# Shaping an antibody Fv against ThiS

The bacterial sulfur carrier protein ThiS poses a problem of mixed chemistry. Its binding site sets greasy side chains among charged ones and exposed strand backbone, so an antibody must cover the hydrophobic groups while supplying partners for the polar ones.

Target sequence: MMELTVNGKKQQFENVSNIIDLLNALEIQRDQVAVMVNGDVIRRADHPTTQLHDGDAVEIITIVGGGA

Starting Fv: VH: EVKLVESGGGLVKPGGSLKLSCAASGFSIDRKLISWVRQTADKRLEWVASILTDELIVYSGSVKGRFTISRDIARNILYLQMSSLRSEDTAMYYCARHRSQSSPPSYWGQGTLVTVSA VL: DVVVTQTPLSLPVSLGDQASISCRSSQSLNLSNGDDRLEWYLQKPGQSPKLLIYKASDRLSGVPDRFSGSGSGTDFTLKISRVEAEDLGVYYCFQSGFLPFTFGGGTKLEIK

The two are predicted to dock like this:
């Protein structure tokens, strides 16, 4: 059980260890968002290897029209 | 402590080019969400562009293809290269950093004025 | 783009009045079971915009409690319970959940 602050709200998650796990738990399409962790923007290529820790602040921004 | 200072504005003819600078201090611009926002004489605010990563830069439709964000991480400066300028690009240009705990721009510079006039 | 529509465009008041400003979004700003990504700014003459309210209702430190934000989803309101001279200027709502980010058209709070 991990607690994260996601878009300003504390939420509890089971079986979440990296950004991909979090996006799957939230039912978010990975290619439609940008993700920040603790104030740093995380490249999409780094999502699978970016570990999340209890107390992390995650901001998820939806990119309209596909981004990039 | 966080400070942003825009520079490089001025008077330019339609079709011309201008490069704006945003000098940052109190934080590293690397991996930060930073935006250019402009304000026209009628006081409307318009988001212009954001850099998220070197591979993810988003532009408003009104400037896409004409403006390019770049940055010099070693000098901690963000740039906006403006080309094919039009009279409707006349505005005060602000550089703004978004909060780490939320996404609104909360650290703004003083702005630099760009005037596009024949 | 997500459109935010702000009303009224001009709001004349007497000092001490309550003021109310509306912002409506074309899409819900409550994302990922998080907070509503709606902000309020005040811009005084000659200054850059100053953040007042984020997450629809959270006041930034140092902002007087006569400012209150409310609403969720697509409909949001900024209220000023007792307008003071320092509150005059142009108010903007802003959505921060979707790129492109978008501002409302502004509401000029001015003396009758």
């Amino acid at each position: 059980m991990m607690e994260l602050t996601v878009n300003g709200k504390k939420q509890q998650f089971e079986n979440v260890s990296n950004i991909i796990d979090l996006l799957n738990a939230l039912e978010i399409q990975r290619d439609q968002v940008a993700v920040m962790v603790n104030g740093d923007v995380i490249r999409r290529a780094d999502h699978p290897t970016t570990q999340l820790h209890d107390g992390d602040a995650v901001e998820i921004i939806t990119i309209v029209g596909g981004g990039a | 402590e966080v400070k942003l200072v825009e520079s490089g504005g001025g008077l330019v003819k339609p079709g011309g080019s201008l490069k704006l600078s945003c000098a940052a201090s109190g934080f590293s611009i690397d991996r930060k969400l930073i935006s250019w926002v402009r304000q026209t004489a009628d006081k409307r605010l318009e988001w212009v562009a954001s850099i998220l990563t070197d591979e993810l830069i988003v532009y408003s439709g009104s400037v896409k293809g004409r403006f390019t964000i770049s940055r010099d991480i070693a000098r901690n400066i963000l740039y906006l290269q403006m080309s094919s300028l039009r009279s409707e690009d006349t505005a005060m240009y602000y550089c703004a950093r978004h909060r780490s705990q939320s996404s609104p721009p909360s650290y703004w510079g003083q702005g630099t004025l760009v005037t596009v006039s024949a | 783009d997500v459109v935010v529509t702000q009303t009224p465009l001009s709001l004349p008041v007497s000092l001490g009045d309550q003021a109310s400003i509306s912002c409506r979004s074309s899409q819900s700003l409550n994302l990922s079971n998080g907070d509503d990504r709606l902000e309020w700014y005040l811009q005084k003459p000659g200054q850059s915009p100053k953040l007042l309210i984020y997450k629809a209702s959270d006041r930034l430190s140092g902002v007087p409690d006569r400012f209150s934000g409310s609403g969720s989803g697509t409909d949001f309101t900024l209220k000023i319970s007792r307008v003071e001279a320092e509150d005059l200027g142009v108010y903007y709502c802003f959505q921060s959940g979707f790129l492109p980010f978008t501002f409302g058209g502004g509401t000029k709070l001015e003396i009758k």

All structures and effects here come from computer prediction, not experiment. Numbering runs sequentially along each chain. Binder residues are marked VH or VL, and unmarked residues belong to ThiS.

At the outset, VL CDR-L3 hydrogen-bonds to the backbone of T62 and V64 and packs against I61 and I63. Salt bridges link VH R31 and VH K32 to D40, VH E55 to R43, and VL R37 to E59. Each candidate is built from and compared with the reference, the best design so far.

## VH S103P + VL L99M

Once VH S103P + VL L99M is introduced, the binder is predicted to become much tighter. VH S103, in CDR-H3, only grazes E59 and I61, whereas proline packs against both, and neighbouring VH S102 gains a backbone hydrogen bond to E59. VL M99 keeps the leucine's packing on I61 and I63 and its backbone bonds to T62 and V64.

Proline's rigid, nonpolar ring plausibly steadies the loop against the target strand, though neither substitution is tested alone. Both enter the reference.

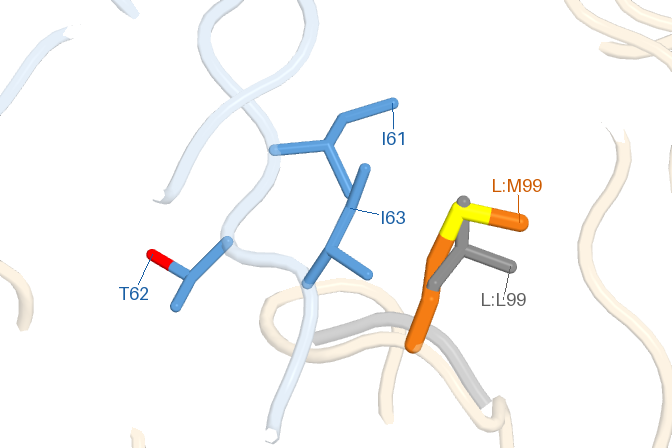
VL L99M beside target I61, T62 and I63, with the old side chain gray, the new one orange and target residues blue. These views use one predicted model apiece and draw its polar contacts as dashes; the text follows the consensus of the predictions, so the two can differ.

## VH P105L

VH P105L renders the binder neither more nor less potent in the prediction. Neither proline nor leucine at this CDR-H3 position makes steady contact with ThiS, so the larger side chain buries no new target surface. The proline stays.

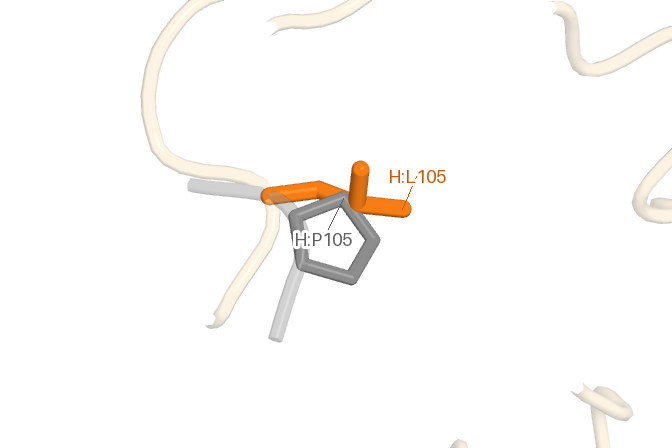
VH P105L, with no target residue near enough to draw.

## VL G97A

Carrying VL G97A, the binder is expected to attach about as firmly as before. The CDR-L3 glycine forms a backbone hydrogen bond with T62, while alanine merely brushes I61 and T62. That bond appears dispensable here, and the reference is unchanged.

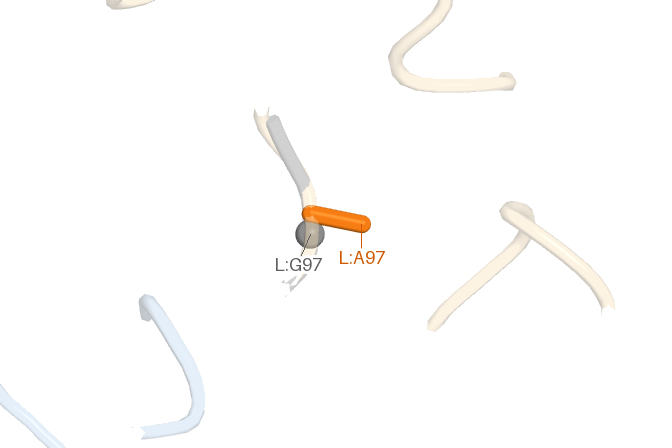
VL G97A, shown without target residues because none lies close enough.

## VH H98Q

The VH H98Q variant's predicted affinity is higher than the reference's. The CDR-H3 histidine has no steady target contact, but glutamine packs against M36. VH Q101 also settles on N38, and VL L31 and VL S32 gain backbone hydrogen bonds to N7 and Q11, although VH S102 loses its bond to E59.

A flexible amide may fit this partly greasy, partly polar spot better than a rigid ring. The substitution is carried forward.

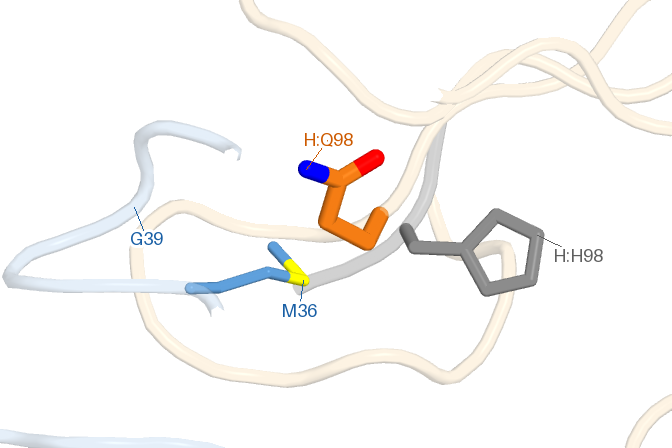
VH H98Q near target M36 and G39.

## VL N30S + VL D35G

The VL N30S + VL D35G variant looks, in the model, like neither a better nor a worse binder. In CDR-L1, VL position 30 makes no steady contact with either side chain. VL G35 gives up the aspartate's packing on G8 and K9 but keeps the backbone bond with N7, suggesting that this side chain contributes little.

The newly gained bonds from VL L31 and VL S32 also vanish without evident cost. The pair is not kept.

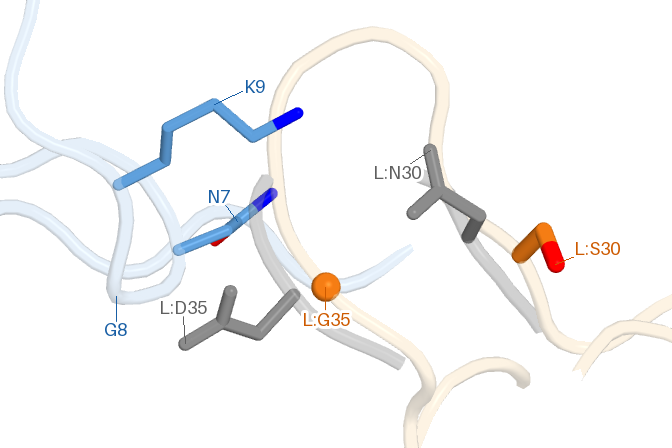
VL N30S + VL D35G with target N7, G8 and K9.

## VL P100R

Predicted binding with VL P100R holds. Proline and arginine alike only skim V64 from CDR-L3, and the new charge finds no partner on ThiS. The reference stands.

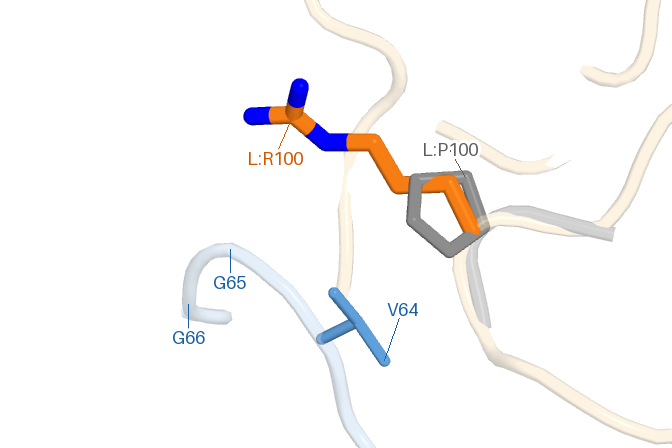
VL P100R near target V64, G65 and G66.

## VH K32A + VH L52F + VH L56T

Once VH K32A + VH L52F + VH L56T is introduced, the binder is predicted to become far weaker. In the reference, VH K32 of CDR-H1 pairs with D40, while in CDR-H2, VH L52 rests on V41 and VH L56 on R44 and I63.

The candidate cannot be placed reliably on ThiS, so its contacts are unknown. Lost charge, added bulk or reduced hydrophobic cover could each contribute, and all three substitutions are dropped.

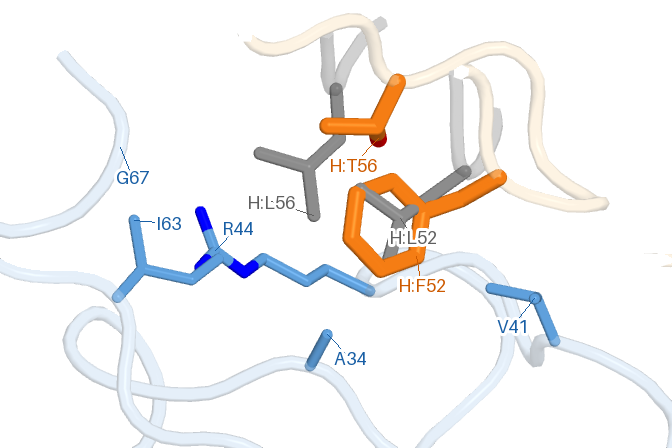
VH L52F and VH L56T laid onto the earlier design's pose, near target A34, V41, R44, I63 and G67.

## VH L52V + VL G97Y

VH L52V + VL G97Y renders the binder much less potent in the prediction. The shorter valine scarcely reaches A34 and V41, and VH L56 slips off R44. The tyrosine keeps the backbone bond with T62 and adds packing and another hydrogen bond there.

Loosened CDR-H2 packing is a plausible cause, but the tyrosine's bulk cannot be excluded. Neither substitution is retained.

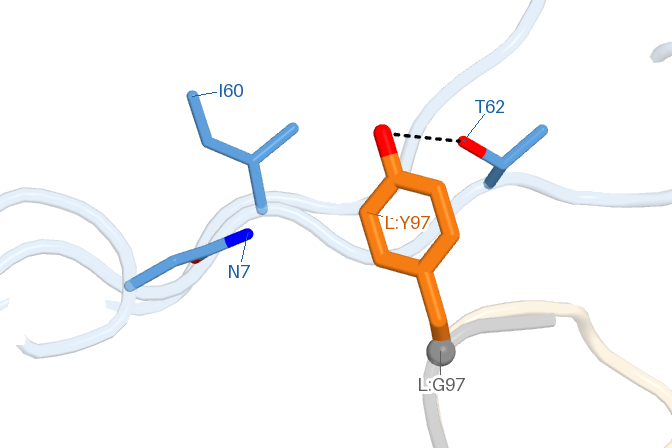
VL G97Y beside target N7, I60 and T62.

## VH L33F

Carrying VH L33F, the binder is expected to attach far less firmly. In the reference, this CDR-H1 leucine lies lightly against M36, V41 and I61. Phenylalanine packs on M36 and I61, while CDR-L1 loses backbone bonds to N7 and Q11.

Those bonds were lost earlier without penalty, so the contacts do not explain the decline. The ring may be too bulky for this hydrophobic patch, and the leucine stays.

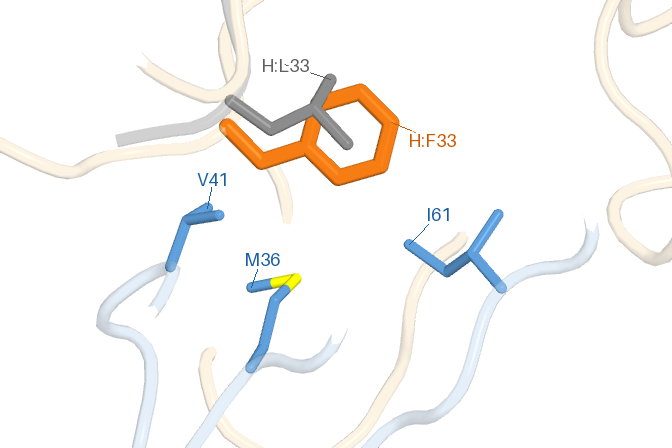
VH L33F among target M36, V41 and I61.

## VH L52Y + VL G34S + VL F101Y

The computed affinity of VH L52Y + VL G34S + VL F101Y is lower than the reference's. VH Y52 trades the leucine's contact with V41 for A34 and I61. In CDR-L1, VL S34 packs on N7, which glycine only grazes. In CDR-L3, VL Y101 largely loses the phenylalanine's contact with I61.

Both tyrosines bring hydroxyl groups toward a greasy surface, which may be unfavorable, though no single cause is isolated. The candidate is set aside.

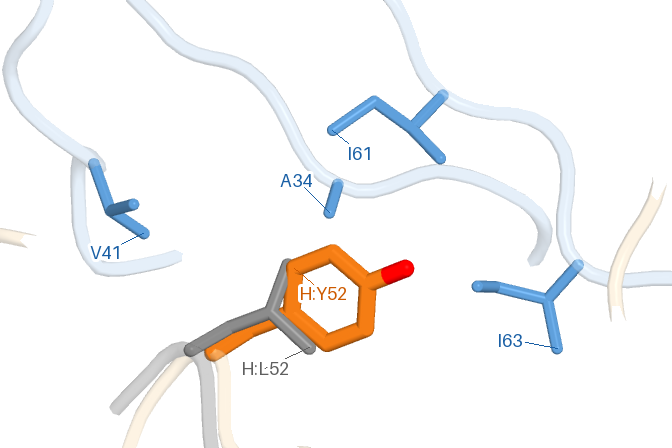
VH L52Y with target A34, V41, I61 and I63.

## VL P100F

The VL P100F variant looks like a worse binder in the model. Phenylalanine, like proline, hardly meets V64, while the VL G97 bond to T62 and the VH L56 contact with R44 disappear.

Because arginine is tolerated here, losing proline is not a sufficient explanation. The aromatic ring may instead disturb neighbouring loops. The reference is unchanged.

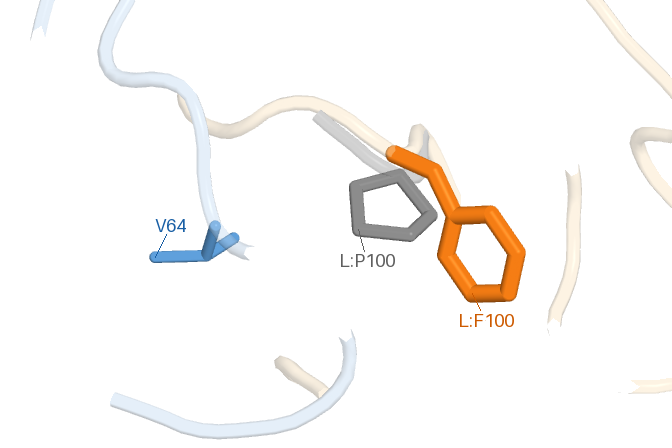
VL P100F next to target V64.

## VH Q101L + VH S106A + VL G97L

Predicted binding with VH Q101L + VH S106A + VL G97L improves. In CDR-H3, VH L101 keeps the glutamine's contact with N38 but not A57, and VH position 106 still has no steady contact. VL L97 preserves the backbone bond with T62.

The gains lie elsewhere: VH P103 packs on M36, VL L31 packs on I60, and VH K32 hydrogen-bonds to the G39 backbone. The loops may seat more snugly, but the credit cannot be divided. All three substitutions enter the reference.

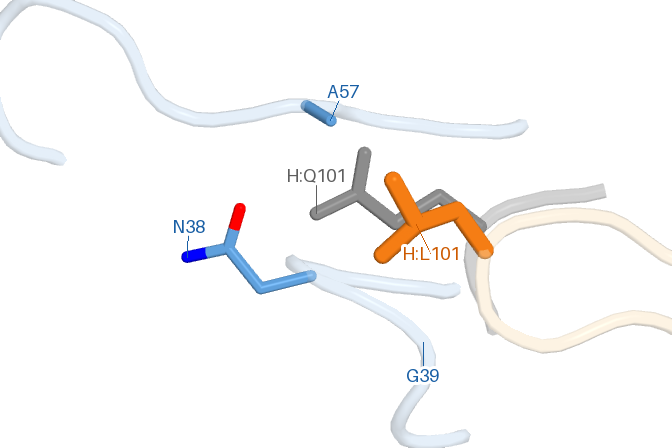
VH Q101L near target N38, G39 and A57.

## VH P105L in the updated reference

Once VH P105L is introduced into this background, the binder is predicted to become weaker. The position still makes no steady contact, yet VH P103 leaves M36, VH S102 leaves E59, and VH K32 loses its G39 bond, although VH L101 reaches A57.

The same substitution was neutral earlier, so proline may support the particular shape CDR-H3 now adopts. It is retained.

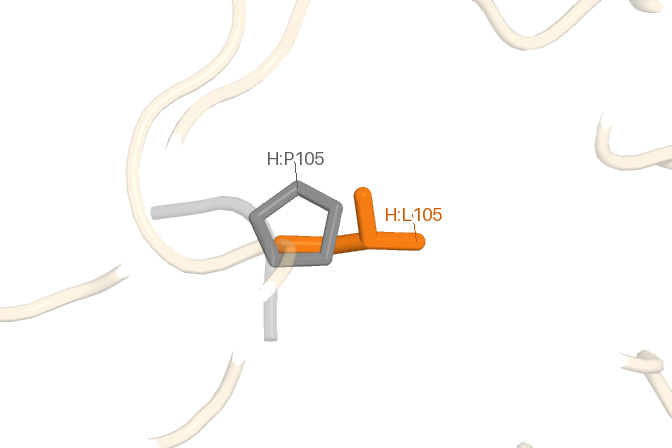
VH P105L, with no target residue within drawing range.

## VH L33E + VH T53A

VH L33E + VH T53A renders the binder far less potent in the prediction. In the reference, VH L33 lies near V41 and I61, and VH T53 of CDR-H2 packs on R43.

No dependable bound structure emerges. Burying a carboxylate against hydrophobic residues is probably costly, and trimming the threonine may add to the loss. Both substitutions are discarded.

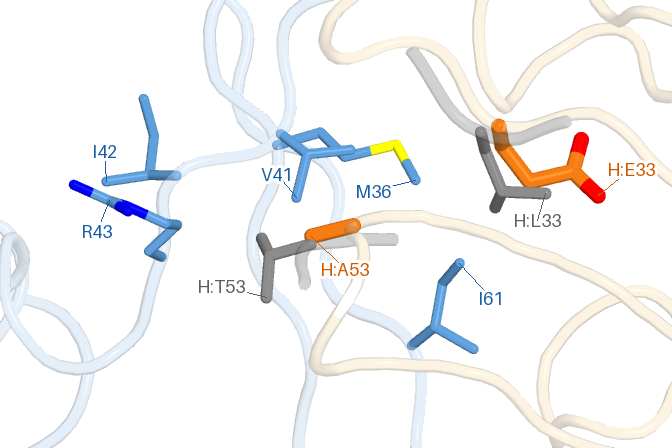
VH L33E + VH T53A with target M36, V41, I42, R43 and I61.

## VL S32N + VL G34A

Carrying VL S32N + VL G34A, the binder is expected to attach with about equal firmness. VL N32 loses the serine's backbone bond to Q11 and its packing on L26, and VL D35 loses its salt bridge with K9. Meanwhile VL A34 packs on N7, and VH L33 on M36. These exchanges may roughly cancel, and the reference stays.

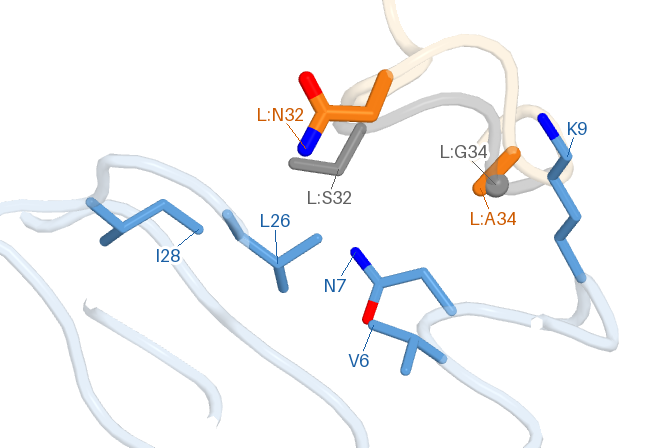
VL S32N + VL G34A near target V6, N7, K9, L26 and I28.

## The resulting design

The best design combines VH H98Q + Q101L + S103P + S106A with VL G97L + L99M. Its interface is modelled with confidence, and it is predicted to bind far better than the starting Fv.

Final Fv: VH: EVKLVESGGGLVKPGGSLKLSCAASGFSIDRKLISWVRQTADKRLEWVASILTDELIVYSGSVKGRFTISRDIARNILYLQMSSLRSEDTAMYYCARQRSLSPPPAYWGQGTLVTVSA VL: DVVVTQTPLSLPVSLGDQASISCRSSQSLNLSNGDDRLEWYLQKPGQSPKLLIYKASDRLSGVPDRFSGSGSGTDFTLKISRVEAEDLGVYYCFQSLFMPFTFGGGTKLEIK

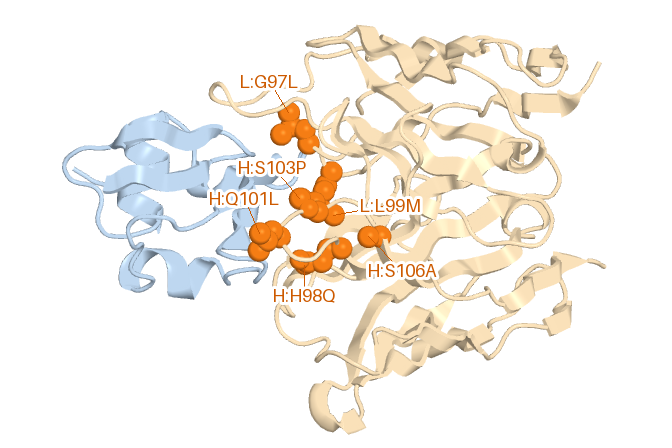
The final complex, with ThiS pale blue, the binder pale orange and side chains that differ from the start as orange spheres.

## What ThiS asks of a binder

The predictions favor closely fitted nonpolar cover over M36, V41, I61 and I63. It comes from proline at VH 103, leucines at VH 52 and VH 56, methionine at VL 99 and phenylalanine at VL 101, with leucine alongside at VH 33. Glutamine is favored over histidine at VH 98, where it finally hydrogen-bonds to the G39 backbone.

Around this core, the favored design keeps basic VH R31 and VH K32 against D40, VL R37 against E59, and the backbone of VL 99 paired with T62 and V64. CDR-L1 tolerates variation at VL 30, 32, 34 and 35.

The predictions discourage phenylalanine at VH 33 or VL 100, and leucine at VH 105 in the final background. Charge at VH 33 and replacement of VH L52 are also suspect, although both appear only alongside other substitutions. Additional contact does not by itself improve predicted binding, and side chains that never settle on ThiS can still matter.